User: The target is Prostate and testis expressed 1, from bats (Chiroptera).

Target sequence: MDRSLLRGLPVLFCCFRVLSGSFLDREYADSVQCTMCHIKFPGQKCTKGRGICFATTEEACTVGTIVKSDGTPWLTFMGCLKNCANVNNIKWSIYFVNFQCCRSHHFCNEQI

Starting nanobody, numbered sequentially: EVQLVESGGGLVQAGGSLRLSCVASGITVEESFLAWYRQPPGNERDWVATIIRRYLFYADSVKGRFTVSRDNAKNTLYLQMNSLEPEDTATYYCWDTFNDIWGQGTLVTVSS

The predicted pose of the binder on its target:
């Protein structure tokens, strides 16, 4: 929602530090930390571009997987993506790309 | 043979703008996994931005200031850099992830 969550709110009523996640809109922080990896091969650690990105309110943590035409996984990338949506089988040249998105907690994309 | 040629670098005062180009041959930018990296003097190459199909990813340090785009008719990837800061001083590279090919780079110097 467009209203910013007030810092230092009374604990009782205006969704205060402890309770600010009680409503569905407050389950998502203004900024969620996401695992960033530009290139990760199957079964390997992040090869290039390892780090953290901060997803804005319009972004989510993502995992993108590029799959070869024969179904073999080729590489994975992770980061912060604006208007992220779960989508499968996006055709891209001789490859397919899948995206998975989350905002539920910091680093939620780490284990997808 | 895949080749990437960057251009558009130069000297600019802080707060200014530059547009970098990466002209590709041997691949089509529309169907490629391309990224911008930069190497500040005496430092490692840092990721700047990536384009996958229509999906755009940016490092936190450039988000809101830099924009990636492409012109498929010219087979060219662009990096529009606005609100430049001295910390943006670097040699900027275009990288083709699938072929592991880098361009020669173009130097951007931002003076205070």
């Amino acid at each position: 929602m467009d209203r910013s969550l007030l810092r230092g709110l009374p604990v009782l009523f205006c969704c205060f530090r402890v309770l600010s996640g009680s409503f569905l809109d407050r389950e998502y922080a203004d900024s969620v930390q996401c695992t960033m990896c530009h290139i990760k091969f199957p079964g390997q650690k992040c090869t290039k571009g390892r780090g953290i990105c901060f997803a804005t309110t319009e972004e989510a943590c993502t995992v993108g997987t590029i799959v070869k035409s024969d179904g073999t996984p080729w590489l994975t990338f992770m980061g912060c993506l604006k208007n992220c949506a779960n989508v499968n089988n996006i055709k891209w040249s001789i490859y397919f790309v899948n995206f998975q998105c989350c905002r539920s907690h910091h680093f939620c994309n780490e284990q997808i | 043979e895949v080749q990437l040629v960057e251009s558009g670098g130069g000297l600019v005062q802080a707060g200014g703008s530059l547009r970098l180009s990466c002209v590709a041959s041997g691949i089509t930018v529309e169907e490629s996994f391309l990224a911008w990296y930069r190497q500040p003097p005496g430092n490692e190459r840092d990721w700047v931005a990536t384009i996958i199909r229509r999906y755009l990813f940016y490092a936190d340090s450039v988000k809101g200031r830099f924009t990636v785009s492409r012109d498929n008719a010219k087979n060219t990837l662009y990096l529009q850099m606005n609100s430049l800061e001295p910390e943006d001083t670097a040699t900027y590279y275009c990288w083709d992830t699938f072929n592991d090919i880098w361009g020669q780079g173009t130097l951007v110097t931002v003076s205070s």

All structures and effects here are computed rather than measured, with each effect coming from a comparison of predicted interfaces.

What does the first trial, F33W, do?

Advisor: Predicted binding is reduced. In the starting design, our reference, F33 in CDR1 sits among the target's H38, I66, L75 and W92. Tryptophan may be too bulky for that space, but the mutant cannot be placed on the target with confidence, so its contacts are unknown.

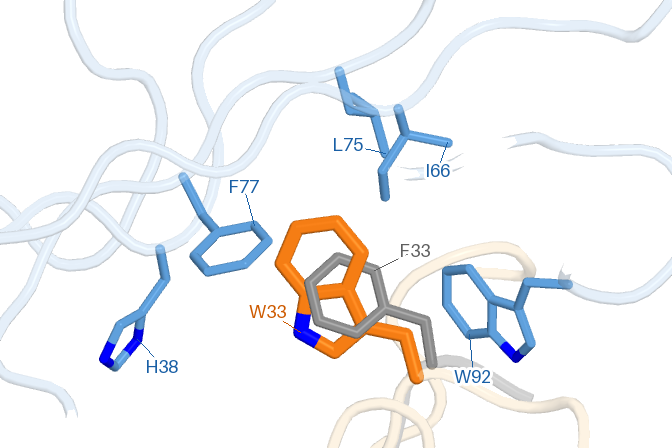
F33W is shown with the target's H38, I66, L75, F77 and W92, with the old side chain gray, the new one orange and target residues blue. Each close-up shows one of several predicted models, with close polar atoms joined by dashes; the description keeps to bonds found in a majority of the models.

User: What about T97W, in CDR3?

Advisor: This mutation gives a predicted loss. The nanobody's small T97 rests against the target's I39, and with tryptophan there is no dependable model of the complex. A large ring plausibly lacks room here.

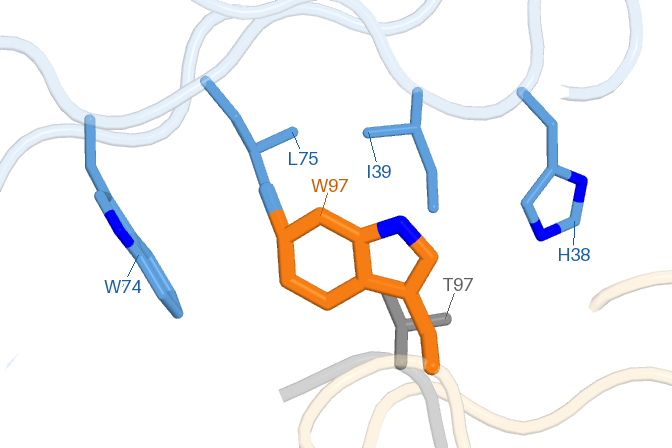
T97W is drawn with the target's H38, I39, W74 and L75.

User: How does F57Y fare?

Advisor: It is expected to be a weaker binder. F57 in CDR2 lies against the target's T62, F77 and L81, a mostly nonpolar patch. Tyrosine adds a hydroxyl that may be costly to bury, although the mutant's placement is too uncertain to confirm that.

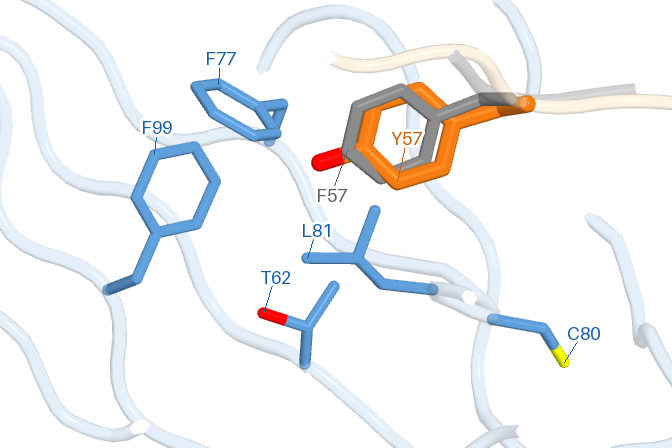
F57Y appears with the target's T62, F77, C80, L81 and F99.

User: And R53K, in the same loop?

Advisor: Predicted binding is essentially unchanged. R53 leans on the target's W92 and hydrogen bonds to the backbone of K91. Lysine gives up that bond, keeps W92 and adds I90. Either the bond matters little or the new nonpolar contact makes up for it. The reference keeps R53.

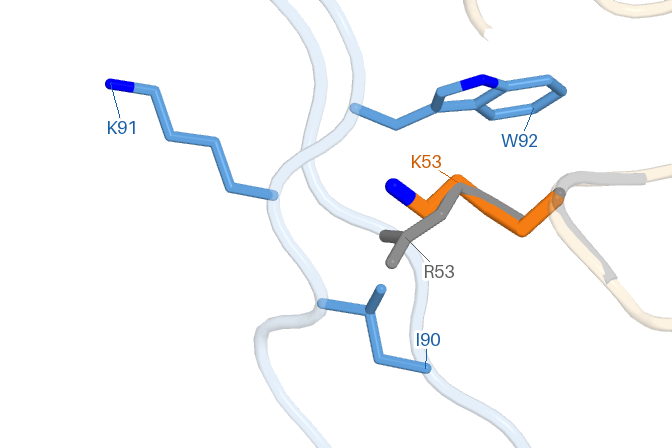
R53K is shown beside the target's I90, K91 and W92.

User: What happens with L56F?

Advisor: The mutation is predicted to be tolerated, with no clear effect. Leucine and phenylalanine at this CDR2 position both only graze the target's L81, so the larger ring seems to find nothing more to hold. L56 stays.

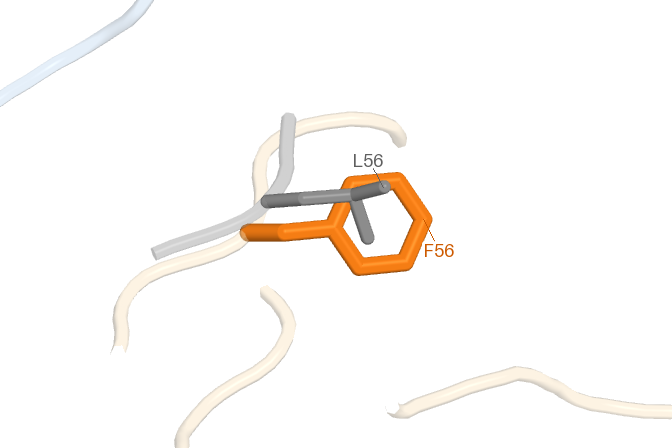
L56F is shown with no target residue close enough to be drawn.

User: What does I52L do?

Advisor: It is predicted to be damaging. I52 in CDR2 nestles against the target's aromatic F77 and W92. Leucine has the same size and nonpolar character but branches farther from the backbone, so shape may be the issue. No reliable arrangement emerges for the mutant, which leaves that an inference.

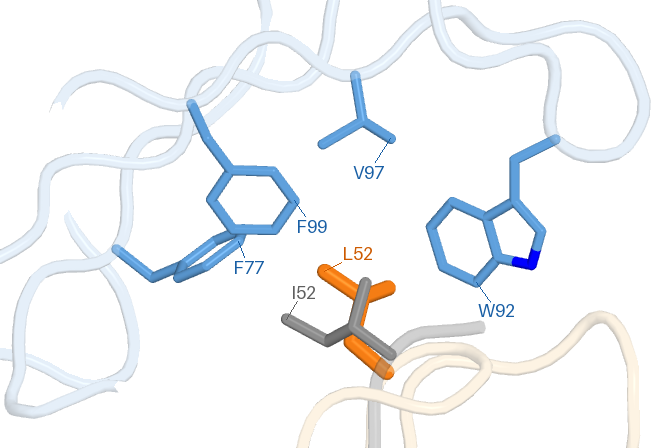
I52L is drawn with the target's F77, W92, V97 and F99.

User: And I52F, at the same position?

Advisor: Predicted binding is reduced here too. A ring could in principle stack with the target's F77 and W92, which isoleucine contacts, but the modelled complex is again uncertain. Together, the two mutations suggest that being hydrophobic is not enough and that isoleucine's shape suits this spot.

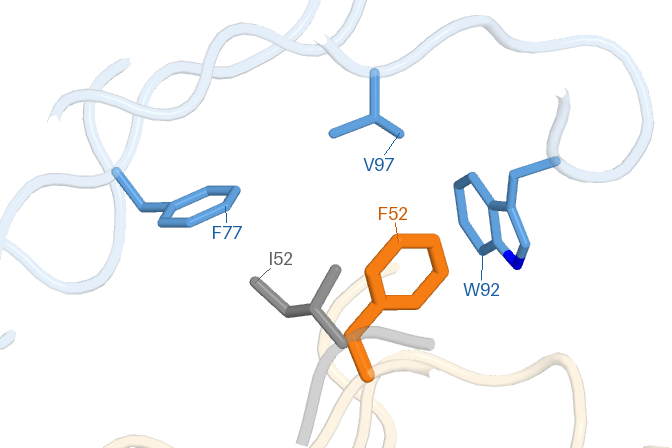
I52F appears with the target's F77, W92 and V97.

User: What comes of F33M?

Advisor: Predicted binding is improved. Methionine keeps phenylalanine's contacts with the target's L75 and W92 and lets go of H38 and I66. Elsewhere, the nanobody's F57 now reaches the target's F99. A slimmer, flexible side chain may let the surfaces settle together more easily, which would also fit the predicted loss with tryptophan. The F33M design becomes the reference.

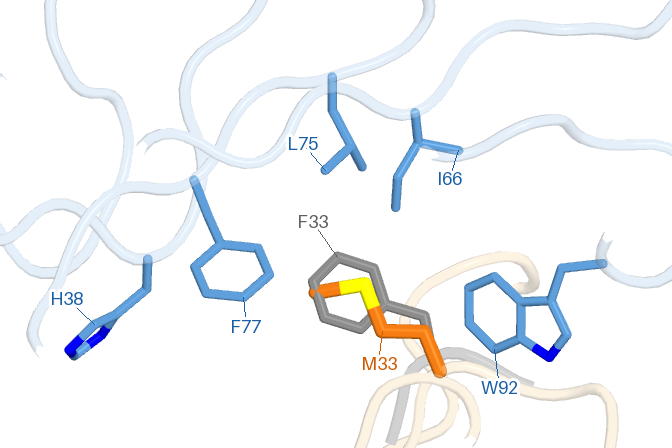
F33M is shown with the target's H38, I66, L75, F77 and W92.

User: How does F57G compare with that reference?

Advisor: It brings a large predicted loss. F57 now spans the target's T62, F77, L81 and F99, and glycine has no side chain to cover them. The mutant has no trustworthy placement, but an emptied hydrophobic patch and a looser CDR2 backbone are both plausible causes.

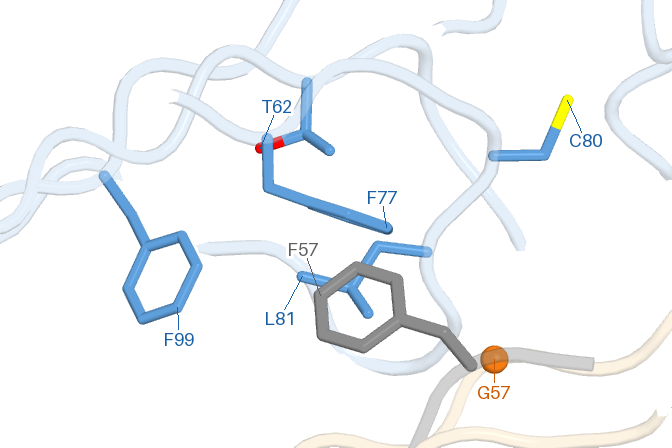
F57G is drawn with the target's T62, F77, C80, L81 and F99.

User: What about R53M?

Advisor: This design is expected to be a stronger binder. In the current reference, R53 lies along the target's I90 and W92. Methionine keeps both and also reaches the target's V97. These neighbors are hydrophobic, so a long uncharged side chain probably suits them better than arginine or lysine.

The surrounding contacts shift as well. The nanobody's I52 gains the target's I66, its F57 trades F99 for C80, and its K63 forms a hydrogen bond to the backbone of F54. Meanwhile, its M33 leaves the target's L75 and its Y55 leaves I90. R53M joins F33M in the reference.

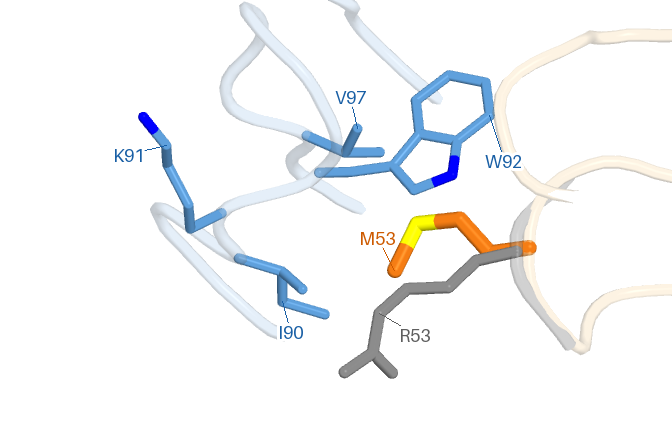
R53M appears with the target's I90, K91, W92 and V97.

User: What is the effect of S32K, in CDR1?

Advisor: Predicted binding is about the same. S32 only brushes the target's W92, and lysine does no more. Its long, charged side chain seems to be accommodated without finding a partner, and the reference keeps serine.

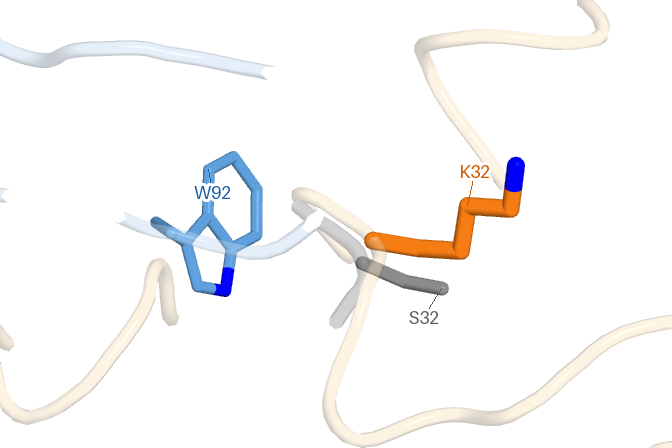
S32K is shown beside the target's W92.

User: How does F57Y behave in the current reference?

Advisor: Predicted binding is sharply reduced. Tyrosine keeps phenylalanine's contacts with the target's T62, F77 and L81 but loses C80. Elsewhere, the nanobody's T50 and W95 both gain contact with the target's H38, T50 with a hydrogen bond, yet these additions do not compensate.

The hydroxyl makes no modelled hydrogen bond, so it may be crowding the patch or sitting there without a partner. Tyrosine has now given a predicted loss in two backgrounds, and F57 stays.

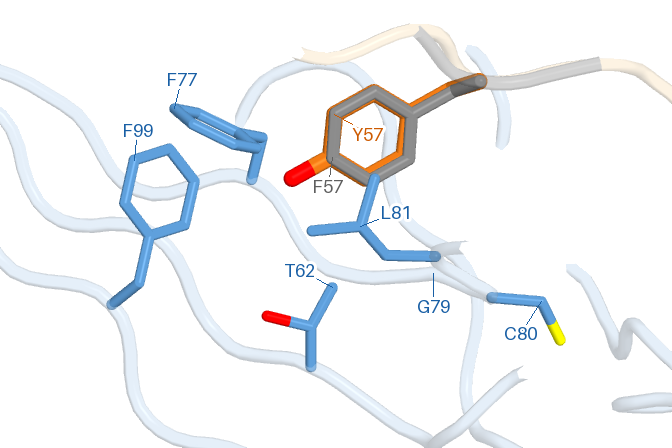
F57Y is drawn with the target's T62, F77, G79, C80, L81 and F99.

User: What does E31R do?

Advisor: The mutation is predicted to be damaging. E31 in CDR1 touches the target's S93, and so does arginine, so the contacts do not explain the result. The reversed charge or the extra bulk could be responsible.

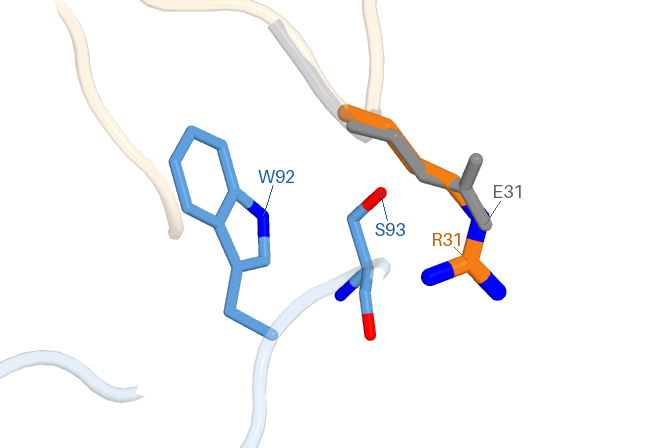
E31R appears with the target's W92 and S93.

User: And W95L, in CDR3?

Advisor: It is predicted to be advantageous. The nanobody's W95 lies against the target's I39 and K48, and leucine retains only K48. However, the nanobody's T50 and T97 both come into contact with the target's H38, and T97 hydrogen bonds to it. The bond from the nanobody's K63 to the backbone of the target's F54 is lost.

Removing the bulky ring may let neighboring residues close around H38. W95L is carried into the reference alongside F33M and R53M.

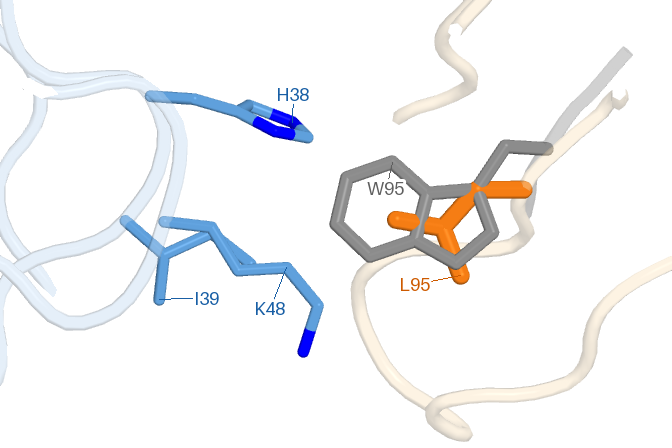
W95L is shown with the target's H38, I39 and K48.

User: How does S32G turn out?

Advisor: There is a large predicted loss. Glycine, like serine, only skims the target's W92, and the contact changes lie elsewhere. The nanobody's Y37 and T50 no longer rest against the target's H38, and its I52 loses I66. Glycine's backbone freedom may unsettle CDR1 and the residues around it, which suggests that a position with little direct contact can still support the interface.

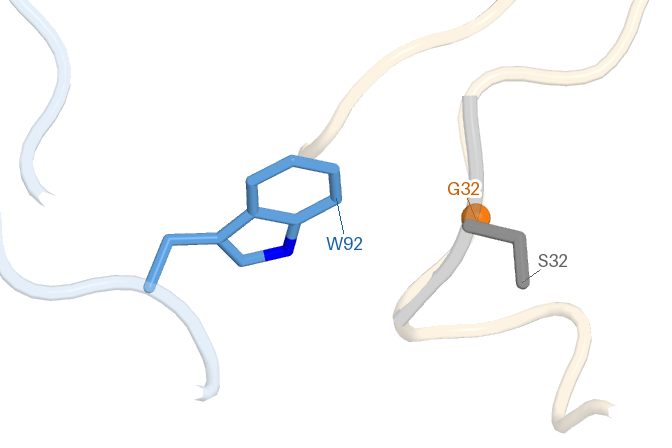
S32G is drawn beside the target's W92.

User: What about S32A?

Advisor: Predicted binding is reduced, though less than with glycine. Alanine has the same marginal contact with the target's W92 as serine, so the contacts offer no explanation. Since lysine was tolerated in an earlier reference, serine's hydroxyl does not appear essential. The position may prefer a polar side chain, or one that extends beyond a methyl group.

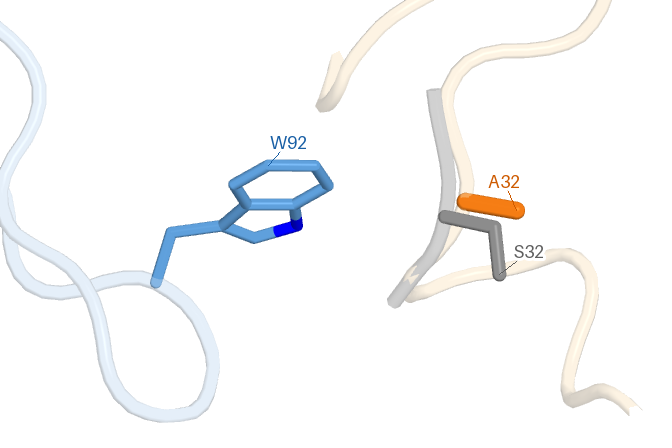
S32A appears next to the target's W92.

User: What happens with E31N?

Advisor: Predicted binding is effectively unchanged. Asparagine touches the target's S93 just as glutamate does. A negative charge therefore seems unnecessary, and the predicted loss with arginine more likely reflects its positive charge or size. The reference keeps E31.

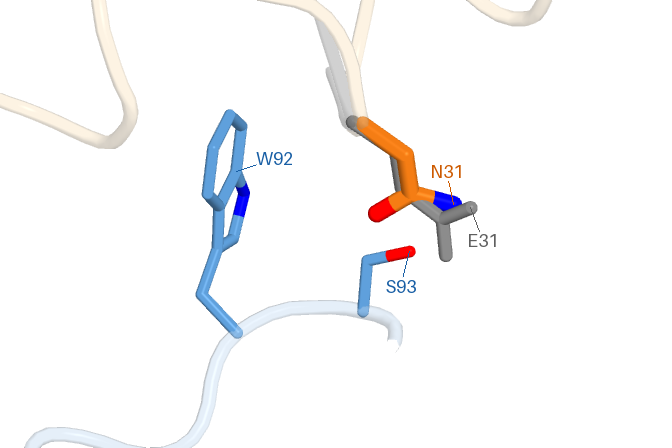
E31N is shown with the target's W92 and S93.

User: Which design is best overall?

Advisor: The best is the reference carrying F33M, R53M and W95L. Its predicted binding is greatly improved over the start, and its interface is modelled with confidence.

Final nanobody sequence: EVQLVESGGGLVQAGGSLRLSCVASGITVEESMLAWYRQPPGNERDWVATIIMRYLFYADSVKGRFTVSRDNAKNTLYLQMNSLEPEDTATYYCLDTFNDIWGQGTLVTVSS

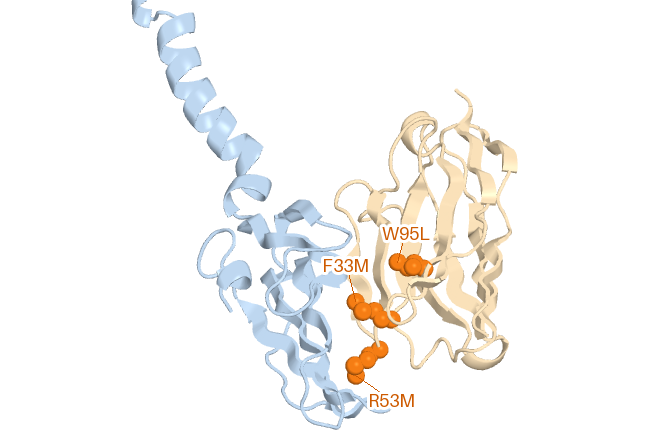
The whole final complex is shown with the target pale blue, the nanobody pale orange and the side chains that differ from the start as orange spheres.

User: What does this target want from a binder?

Advisor: The predictions favor closely fitted nonpolar side chains on the target's hydrophobic face around F77, L81 and W92. CDR2 supplies much of this, with phenylalanine at 57 against the target's T62, F77, C80 and L81, isoleucine at 52 against I66, F77 and W92, and methionine at 53 against I90, W92 and V97. At position 33, flexible methionine is preferred to either aromatic residue tried, and in the final model it rests on the target's F77. The nanobody's Y55 and F98 extend this surface, though neither was varied.

Around the target's H38, I39 and K48, the predictions favor modest size in CDR3, with leucine at 95 and threonine at 97. The nanobody's T97 and framework Y37 both hydrogen bond to H38. Salt bridges from its D100 to the target's K48 and from its K63 to E59 are also modelled, but their contribution is untested.

The predictions argue against tryptophan at nanobody positions 33, 95 and 97, leucine or phenylalanine at 52, and tyrosine or glycine at 57. Position 56 accepts leucine or phenylalanine. In CDR1, they favor keeping polar residues, with glutamate or asparagine rather than arginine at 31, and serine or lysine rather than alanine or especially glycine at 32.